# Reading an antibody interface with a NUDIX hydrolase, one substitution at a time

The target is a NUDIX hydrolase from Coriobacteriia, and its sequence here may represent one domain of the protein. The binder is an antibody Fv, made of the variable domains VH and VL.

Target sequence: ATEQAAGTSGKRTSDAVSIVPITRDGNLVLIREFRYPLNSWVVGLPAGLVEPGEDLAVAVDRELREETGYGLRTDIPEGAVELLPQAGHSSTGMSDESVQTVFAQVEKDEAAHPEHGELIEVFTLPLREVPRFLKQNPLPLGTRLQLVLEIFARNAK

Starting design: VH: QVQLQQSAAELARPGASVKMSCKASGYTSTYYSIHWVKQRPGQGLEWIGYINMGSGDTEYNQNFKDKTTLTADKSSSTAYMQLNSLTSEDSAVYYCARNDRVSPTEYWGQGTLVTVSA VL: DIVLTQSPASLAVSLGQRATISCRASESVDMVIWNYLNWFQQTPGQPPKLLIYGASKLQSGVPARFSGSGSGTDFSLNIHPMEEDDTAMYFCQQTYEDQYTFGGGTKLEIK

Structure prediction before any mutation:
């Protein structure tokens, strides 16, 4: 299914965004988050809800800044956000939530004040190190992140 | 619709400085950067640098680092470029261009002609 | 800095035929899903106009007779069929590294 852009008549279907943030020098910006139901840290992608009527790129930039202290690049004519063709659905099965996965070109905002708490850590992972990370990481990976990393490992050449 | 209006042509003597402007109008809901590009008559395009209108951060082409200063007035949505120590090699049209972070939309100003004449 | 070499420097093409312009980068301009190679058209007295971004993506409002292809270090701009309004200078640009560069340009005209 195709995600609806802002401006379609009377309907907005994107509930959330999951972000694959990549810096100019080829680093993934990832988070570790403590999950009480699992009693464990989990490595995942920055993510958040899209507000009603909010442009997707605005939501992506806001969530990135709030969770990581990175923001969308503004220096490139290619645009900073690329959508994956299909939205995924929440794995809970208890809600009709859709999640749009996007690739984002980002840069660290030296003036940013991330609002994450002590249960979230931000780190970077060079793309060239993804294969080693997949072999050596002891923490659970979010499902979307695992798929993304496997794709990167296959296409990093 | 976004429009970039550049300041009028400049005539200057060698050794002087000129400061030109690029004012954005129309659509402006997000952060953006203004790029500057030089083109001498009958020649190609040279990237000078950009300024992030939100943060004020700049990046310069190394060849222009000592020649140019990029500044911005966020409240008026206006970017400025100052050229110092002018020589005949600085005679060119200078364009500003805006990139948007949301989509591959690019807007160009009409250009400012600088003529350096002894 | 990444050097972009365009060829040919000048090209004359008959109306209705295909024009092909090449751009070769001194090192790869790809990362992940992105190709950091753009194509611009410039008619005399006008600012440049973006035609193709990301190597192959057509900018809004640009006719479908323009197309781009390539990856890594080798890129091409194709115009088919050639029309009178396509007489212009064409430039490739890379935005892979923080020192942006343009190719030297290709003059395209009707034969």
């Amino acid at each position: 299914a195709t995600e609806q852009a802002a401006g379609t008549s009377g309907k907005r279907t994107s509930d959330a965004v999951s972000i694959v943030p990549i810096t100019r020098d080829g680093n993934l910006v990832l988070i570790r988050e403590f999950r009480y139901p699992l009693n464990s840290w989990v490595v995942g992608l920055p993510a958040g809800l899209v507000e009603p009527g909010e442009d997707l790129a605005v939501a992506v930039d806001r969530e990135l800044r709030e969770e990581t202290g990175y923001g969308l690049r503004t220096d490139i004519p290619e645009g900073a956000v690329e959508l994956l063709p299909q939205a995924g659905h929440s794995s809970t099965g208890m809600s009709d939530e859709s999640v749009q996965t996007v690739f984002a070109q980002v840069e660290k905002d030296e003036a940013a004040h991330p609002e994450h708490g002590e249960l979230i850590e931000v780190f970077t992972l060079p793309l060239r190190e993804v294969p080693r990370f997949l072999k050596q990481n002891p923490l659970p990976l979010g499902t979307r992140l695992q798929l993304v990393l496997e794709i990167f490992a296959r296409n990093a050449k | 619709q976004v429009q970039l209006q550049q300041s009028a042509a400049e005539l200057a003597r060698p050794g002087a400085s000129v400061k030109m402007s690029c004012k954005a109008s129309g659509y402006t809901s997000t952060y953006y950067s203004i790029h500057w590009v030089k083109q001498r008559p009958g020649q190609g395009l040279e990237w000078i640098g950009y300024i992030n209108m939100g943060s004020g951060d700049t990046e310069y082409n190394q060849n222009f680092k000592d020649k140019t200063t990029l500044t911005a007035d966020k409240s008026s949505s206006t970017a400025y470029m100052q050229l110092n120590s002018l020589t005949s090699e600085d005679s060119a049209v200078y364009y500003c261009a805006r990139n948007d972070r949301v989509s591959p939309t690019e807007y160009w100003g009409q250009g400012t002609l600088v003529t350096v004449s002894a | 800095d990444i050097v972009l070499t365009q060829s040919p420097a000048s090209l004359a093409v008959s109306l209705g035929q295909r024009a092909t312009i090449s751009c070769r980068a001194s090192e790869s301009v790809d990362m992940v899903i992105w190709n950091y190679l753009n194509w611009f058209q410039q008619t005399p007295g006008q600012p440049p106009k973006l035609l193709i971004y990301g190597a192959s993506k057509l900018q809004s409002g640009v006719p479908a007779r323009f197309s781009g292809s390539g990856s890594g270090t080798d890129f091409s701009l194709n115009i088919h069929p050639m029309e009178e309004d396509d007489t212009a200078m064409y430039f490739c640009q890379q935005t892979y590294e923080d020192q942006y560069t343009f190719g030297g340009g290709t003059k395209l005209e009707i034969k």

The site centres on a target loop running from Arg73 to Glu78. Around it lie Arg24, helix residues such as Asp61 and Arg65, and strand residues including Ile22, Phe103 and Glu107. Numbering is sequential along each chain rather than by an antibody convention. Binder residues are marked VH or VL, and unmarked residues belong to the target.

All structures and effects on binding are computed from a model of the interface, and none is measured. Each variant is compared with the baseline, the best design up to that point.

## 1. VH position 99

Changing VH asparagine 99 to leucine sharply decreases predicted affinity. In the baseline, this CDR-H3 residue rests against Ile76 and Pro77. Leucine might seem to suit such nonpolar neighbours, but the model cannot place the variant reliably, which suggests that asparagine's shape or polarity matters here.

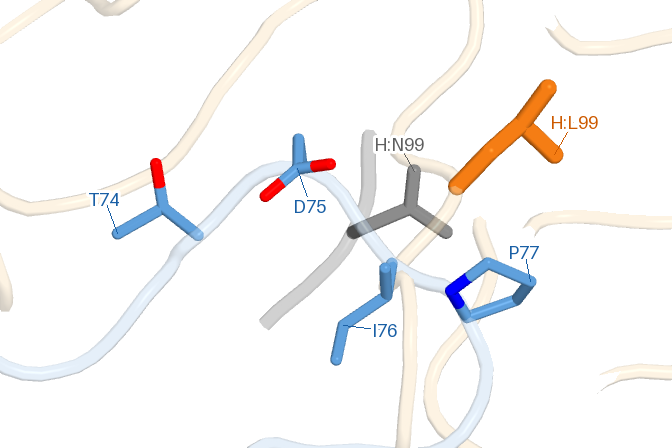
VH asparagine 99 to leucine, overlaid on the earlier pose near Thr74 to Pro77, with the old side chain gray, the new one orange and target residues blue. Each close-up shows one of several predicted models, with close polar atoms joined by dashes; a bond that most other predictions lack is treated as absent in the text.

## 2. VL position 96

With VL tyrosine 96 changed to glutamine, computed binding goes down steeply. This CDR-L3 residue hydrogen bonds to Arg24 through its backbone, and the variant has no dependable pose. Glutamine has the same backbone, so the contact alone does not explain the loss. The ring may support the loop's shape.

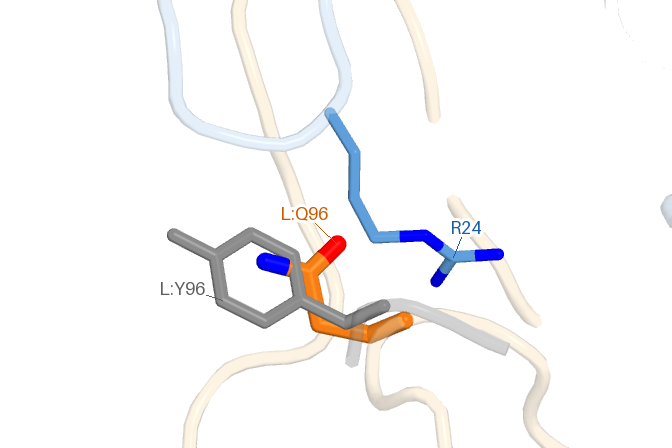
VL tyrosine 96 to glutamine, shown with Arg24.

## 3. VH position 52

Substituting VH asparagine 52 to glycine reduces predicted binding. The CDR-H2 asparagine hydrogen bonds to Thr74, whereas glycine keeps no steady contact. Elsewhere, VL Trp34 gains a hydrogen bond to Glu82 and VL Asn38 loses its bond to Glu78. Removing the side chain probably leaves this edge of the interface unsupported.

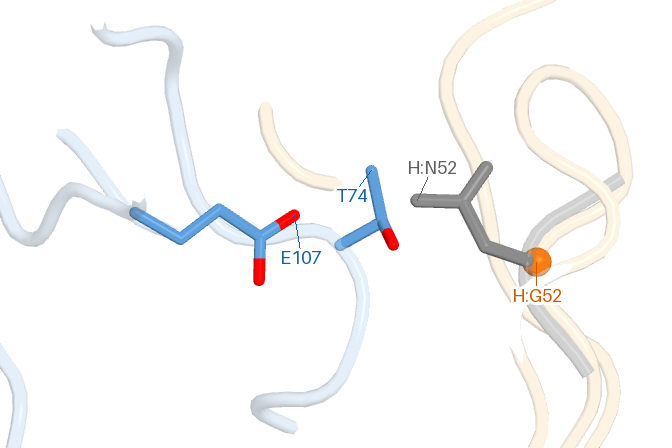
VH asparagine 52 to glycine, with Thr74 and Glu107.

## 4. VL position 33

The variant taking VL isoleucine 33 to lysine is far less likely to bind, by the model. Isoleucine in CDR-L1 lies against Glu82 and Phe103. Lysine could in principle pair with the glutamate, yet no credible pose emerges. Nonpolar contact with the phenylalanine seems more valuable than that possible charge pair.

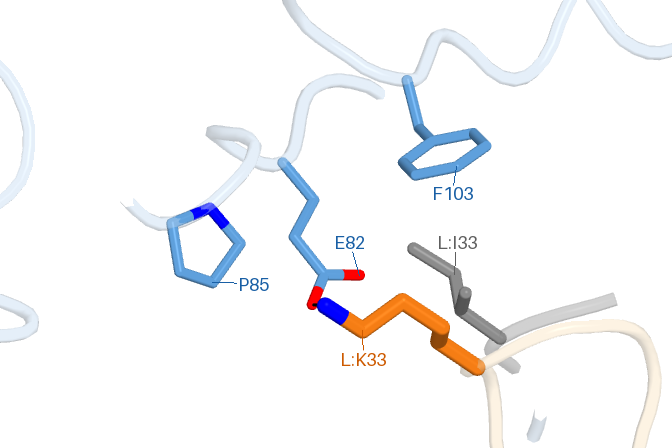
VL isoleucine 33 to lysine, near Glu82, Pro85 and Phe103.

## 5. VL position 34

Predicted affinity decreases greatly on changing VL tryptophan 34 to asparagine. The broad CDR-L1 indole covers Ile22, Phe103, Ala104 and Gln105. A small polar amide is unlikely to cover the same surface, which may be why the model finds no settled arrangement for the complex.

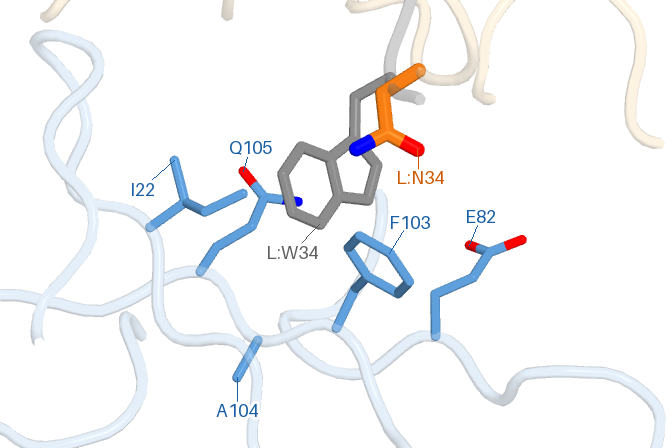
VL tryptophan 34 to asparagine, overlaid on the earlier pose beside Ile22, Phe103, Ala104 and Gln105.

## 6. VL position 96

Changing VL tyrosine 96 to serine lowers computed binding, though less severely than glutamine does. The backbone hydrogen bond to Arg24 disappears with nothing steady in its place, and VL Met31 loses contact with Ile22. Both replacements are consistent with tyrosine helping to position the VL loops.

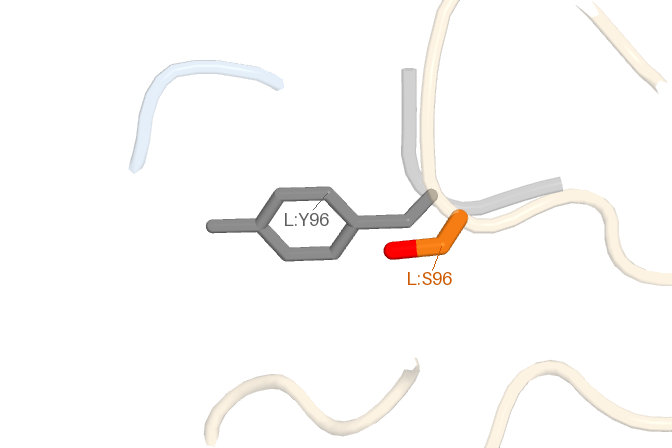
VL tyrosine 96 to serine, with no target residue close enough to draw.

## 7. VL position 54

Predicted binding is essentially unchanged by VL glycine 54 to lysine. The CDR-L2 glycine only grazes Glu78, while lysine lies against it and forms a salt bridge with Glu82. However, VL Met31 and VL Val32 leave Ile22, and VH Asn99 leaves Ile76, as CDR-L1 makes new contacts with Gly26, Leu127 and Phe152. The gains and losses may cancel, and the baseline keeps glycine.

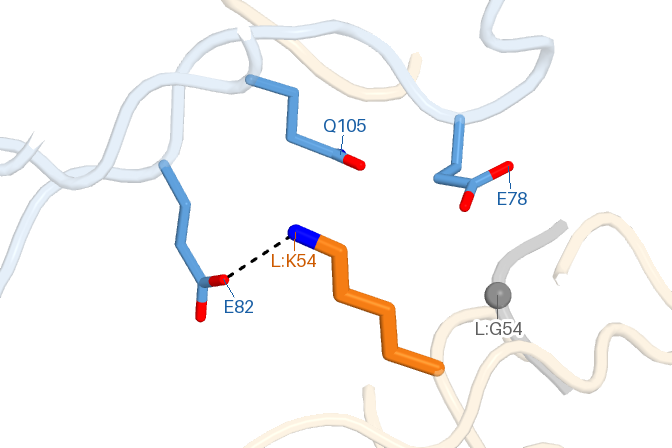
VL glycine 54 to lysine, with Glu78, Glu82 and Gln105.

## 8. VH position 52

VH asparagine 52 to leucine leaves computed binding about level. Leucine trades the hydrogen bond to Thr74 for nonpolar contact with the same residue. VH Ser33 also loses its bond to the Thr74 side chain and VL Asp98 leaves Arg24, while VL Trp34 gains a bond to Glu82. Compared with glycine, this suggests that occupying the space matters more than the particular hydrogen bond. Asparagine stays in the baseline.

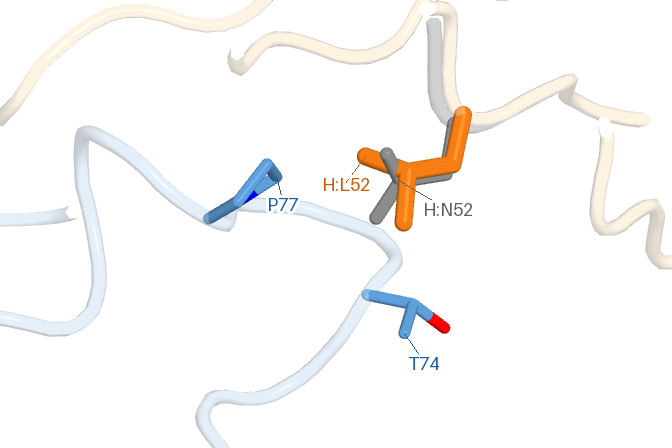
VH asparagine 52 to leucine near Thr74 and Pro77, with the old binder overlaid on the new pose.

## 9. VH position 99

When VH asparagine 99 is changed to glycine, predicted binding is greatly reduced. No side chain remains to meet Ile76 and Pro77, and the pose becomes uncertain. Since leucine also fares badly, the position appears to need a compact polar group rather than bulk alone.

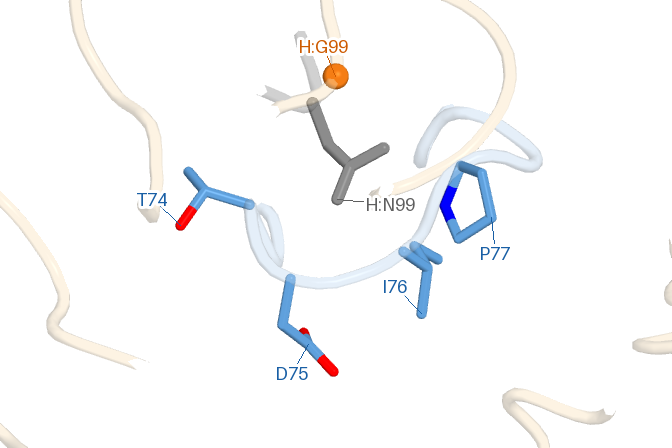
VH asparagine 99 to glycine, overlaid on the earlier pose beside Thr74 to Pro77.

## 10. VH position 33

Changing VH serine 33 to glutamine makes the design much less likely to bind, by the model. This CDR-H1 serine sits against Thr74 and hydrogen bonds to both its side chain and its backbone. Glutamine can also hydrogen bond, but is probably too long for so close an approach, and the variant cannot be positioned with confidence.

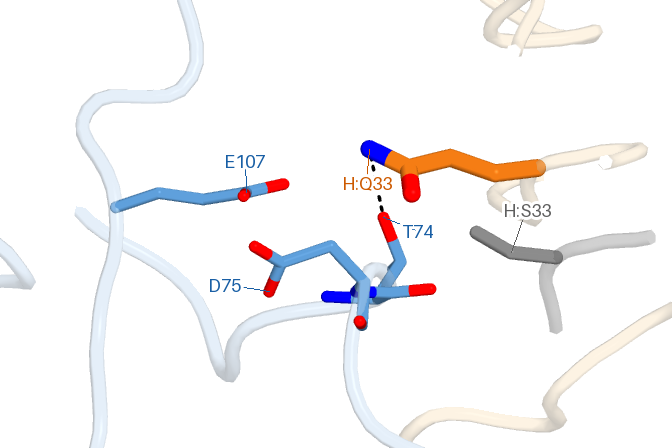
VH serine 33 to glutamine, with Thr74, Asp75 and Glu107.

## 11. VH position 32

Computed binding goes down sharply with VH tyrosine 32 to arginine, and no reliable pose remains. The CDR-H1 tyrosine only brushes Thr74, so its target contacts do not account for the result. It may instead brace the loop that carries VH Ser33.

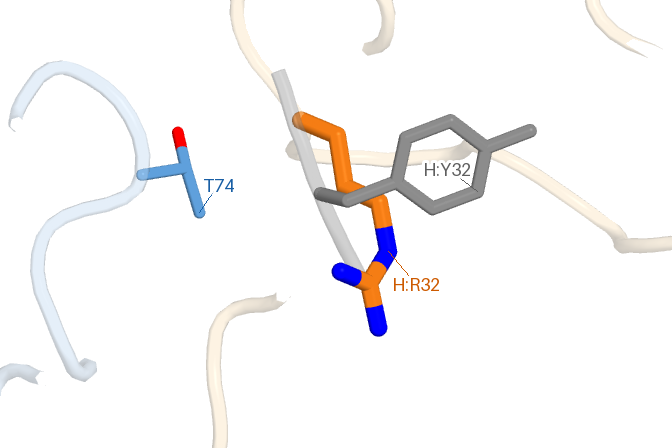
VH tyrosine 32 to arginine, beside Thr74.

## 12. VH position 33

The substitution of VH serine 33 to threonine has little effect on predicted affinity. Threonine keeps the hydrogen bond to the Thr74 side chain, loses the one to its backbone, and extends its contact to Asp75. Set against glutamine, this points to a preference for a short side chain bearing a hydroxyl. The baseline retains serine.

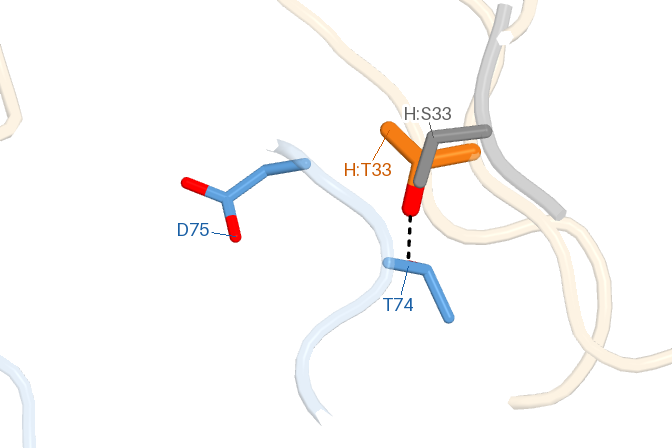
VH serine 33 to threonine, with Thr74 and Asp75.

## 13. VH position 103

Changing VH serine 103 to aspartate increases predicted affinity, and the variant becomes the baseline. This CDR-H3 residue hardly meets the target, skimming Gly79 as serine and Pro77 as aspartate. Around it, VH Asn99 exchanges Pro77 for Asp75, VH Val102 reaches Val58, and VL Leu50 meets Pro77. VH Pro104 leaves Glu78, and VH Ser33 loses its bond to the Thr74 backbone. The benefit is probably indirect, arising from how the loop seats.

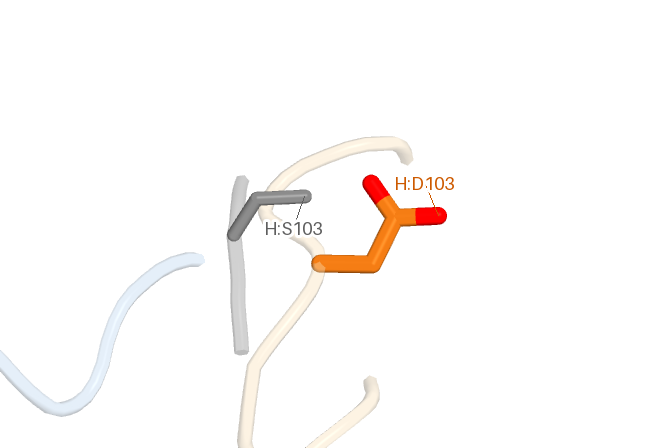
VH serine 103 to aspartate, with the old binder overlaid on the new pose and no target residue close enough to draw.

## 14. VL position 33

On this baseline, VL isoleucine 33 to threonine strongly reduces predicted binding. Isoleucine now touches Val81 and Phe103, while threonine keeps only Phe103. VH Val102 leaves Val58, and VL Leu50 and VL Tyr53 leave Pro77. Hydrogen bonds gained by VH Ser33, VL Trp34 and VL Asn38 apparently do not compensate. As with lysine, polarity seems ill suited to this hydrophobic patch.

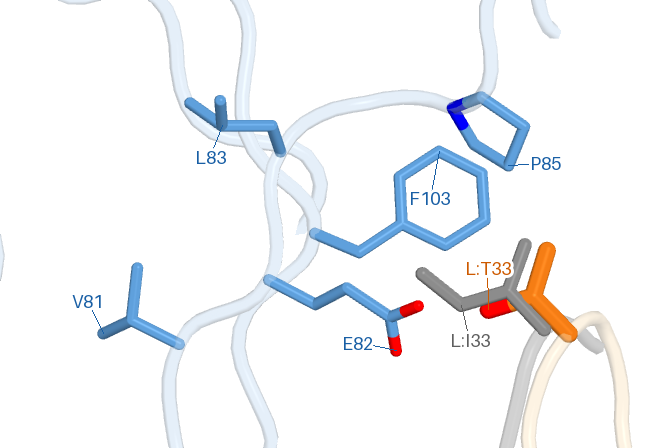
VL isoleucine 33 to threonine, with Val81, Glu82 and Phe103.

## 15. VL position 38

With VL asparagine 38 changed to glutamate, predicted affinity decreases markedly. The CDR-L1 asparagine has only slight contact with Pro77 in this baseline, but hydrogen bonds to Glu78 in the starting design. A carboxylate near that acidic residue could repel it, although the variant's pose is too uncertain to confirm this.

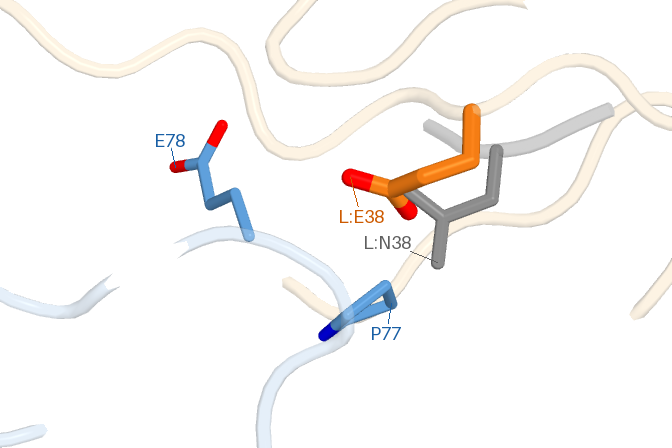
VL asparagine 38 to glutamate, beside Pro77 and Glu78.

## 16. VL position 100

VL tyrosine 100 to arginine brings a large fall in computed binding. This CDR-L3 tyrosine hydrogen bonds to Arg24 and to the side chain and backbone of Asp75. Arginine might complement the aspartate, but would also bring positive charge close to Arg24. The model finds no convincing pose, and a neutral hydroxyl seems better suited to bridging opposite charges.

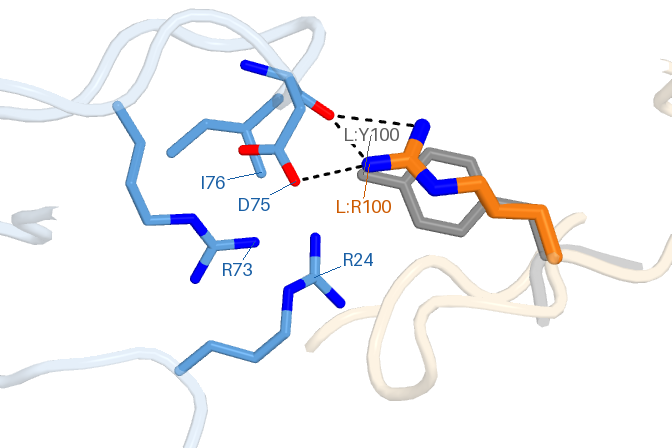
VL tyrosine 100 to arginine, with Arg24, Arg73, Asp75 and Ile76.

## 17. VH position 52

Predicted binding is improved by changing VH asparagine 52 to arginine, and the substitution is carried forward. In this baseline, asparagine hydrogen bonds to Thr74 and Glu107. Arginine gives up the Thr74 bond, lying against Glu107 and forming a salt bridge with it. VH Ser33 regains its bond to the Thr74 backbone, while VH Arg101 loses contact with Thr74. Arginine plausibly fills the space, as leucine does, and adds a complementary charge.

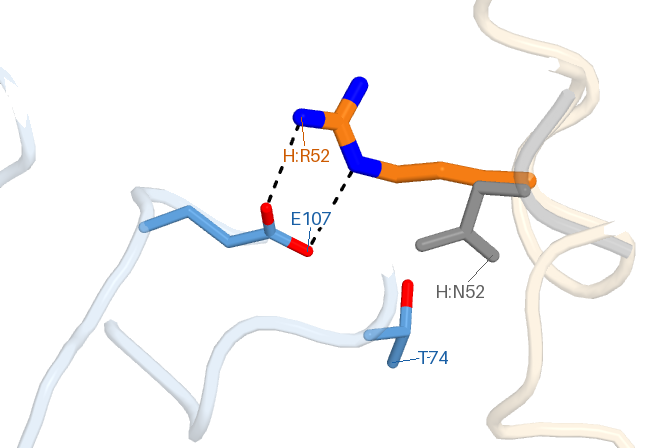
VH asparagine 52 to arginine, with Thr74 and Glu107.

## What the target asks of a binder

The best design combines VH serine 103 to aspartate with VH asparagine 52 to arginine. Its predicted binding is greatly improved over the start, although the modelled interface is only moderately confident.

Final design: VH: QVQLQQSAAELARPGASVKMSCKASGYTSTYYSIHWVKQRPGQGLEWIGYIRMGSGDTEYNQNFKDKTTLTADKSSSTAYMQLNSLTSEDSAVYYCARNDRVDPTEYWGQGTLVTVSA VL: DIVLTQSPASLAVSLGQRATISCRASESVDMVIWNYLNWFQQTPGQPPKLLIYGASKLQSGVPARFSGSGSGTDFSLNIHPMEEDDTAMYFCQQTYEDQYTFGGGTKLEIK

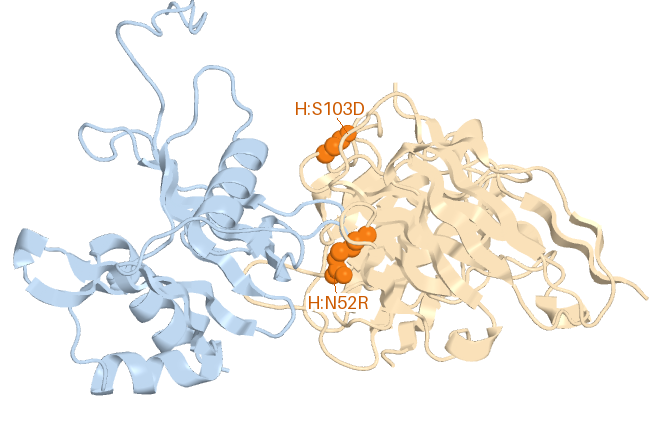
The whole final complex, with the target pale blue, the binder pale orange and the side chains that differ from the start as orange spheres.

At the Thr74 to Pro77 loop, the predictions favor closely fitted polar groups: serine or threonine at VH 33, asparagine at VH 99, and tyrosine at VL 100 linking Asp75 with Arg24. Around Ile22, Val81 and Phe103 they favor hydrophobic bulk, supplied by VL Ile33 and VL Trp34. Positive residues meet the flanking acids, with VH Arg52 at Glu107, VH Arg101 at Asp61 and VL Lys57 at Glu78, though only the first of these is tested by substitution. A new salt bridge is not always enough, as lysine at VL 54 shows.

Residues with little side-chain contact also appear to matter, and the predictions favor aspartate at VH 103 and tyrosine at VH 32 and VL 96. They disfavor polar replacements at VL 33 and VL 34, glycine at VH 52, glycine or leucine at VH 99, a long side chain at VH 33, and charges that would face their like, namely glutamate at VL 38 and arginine at VL 100.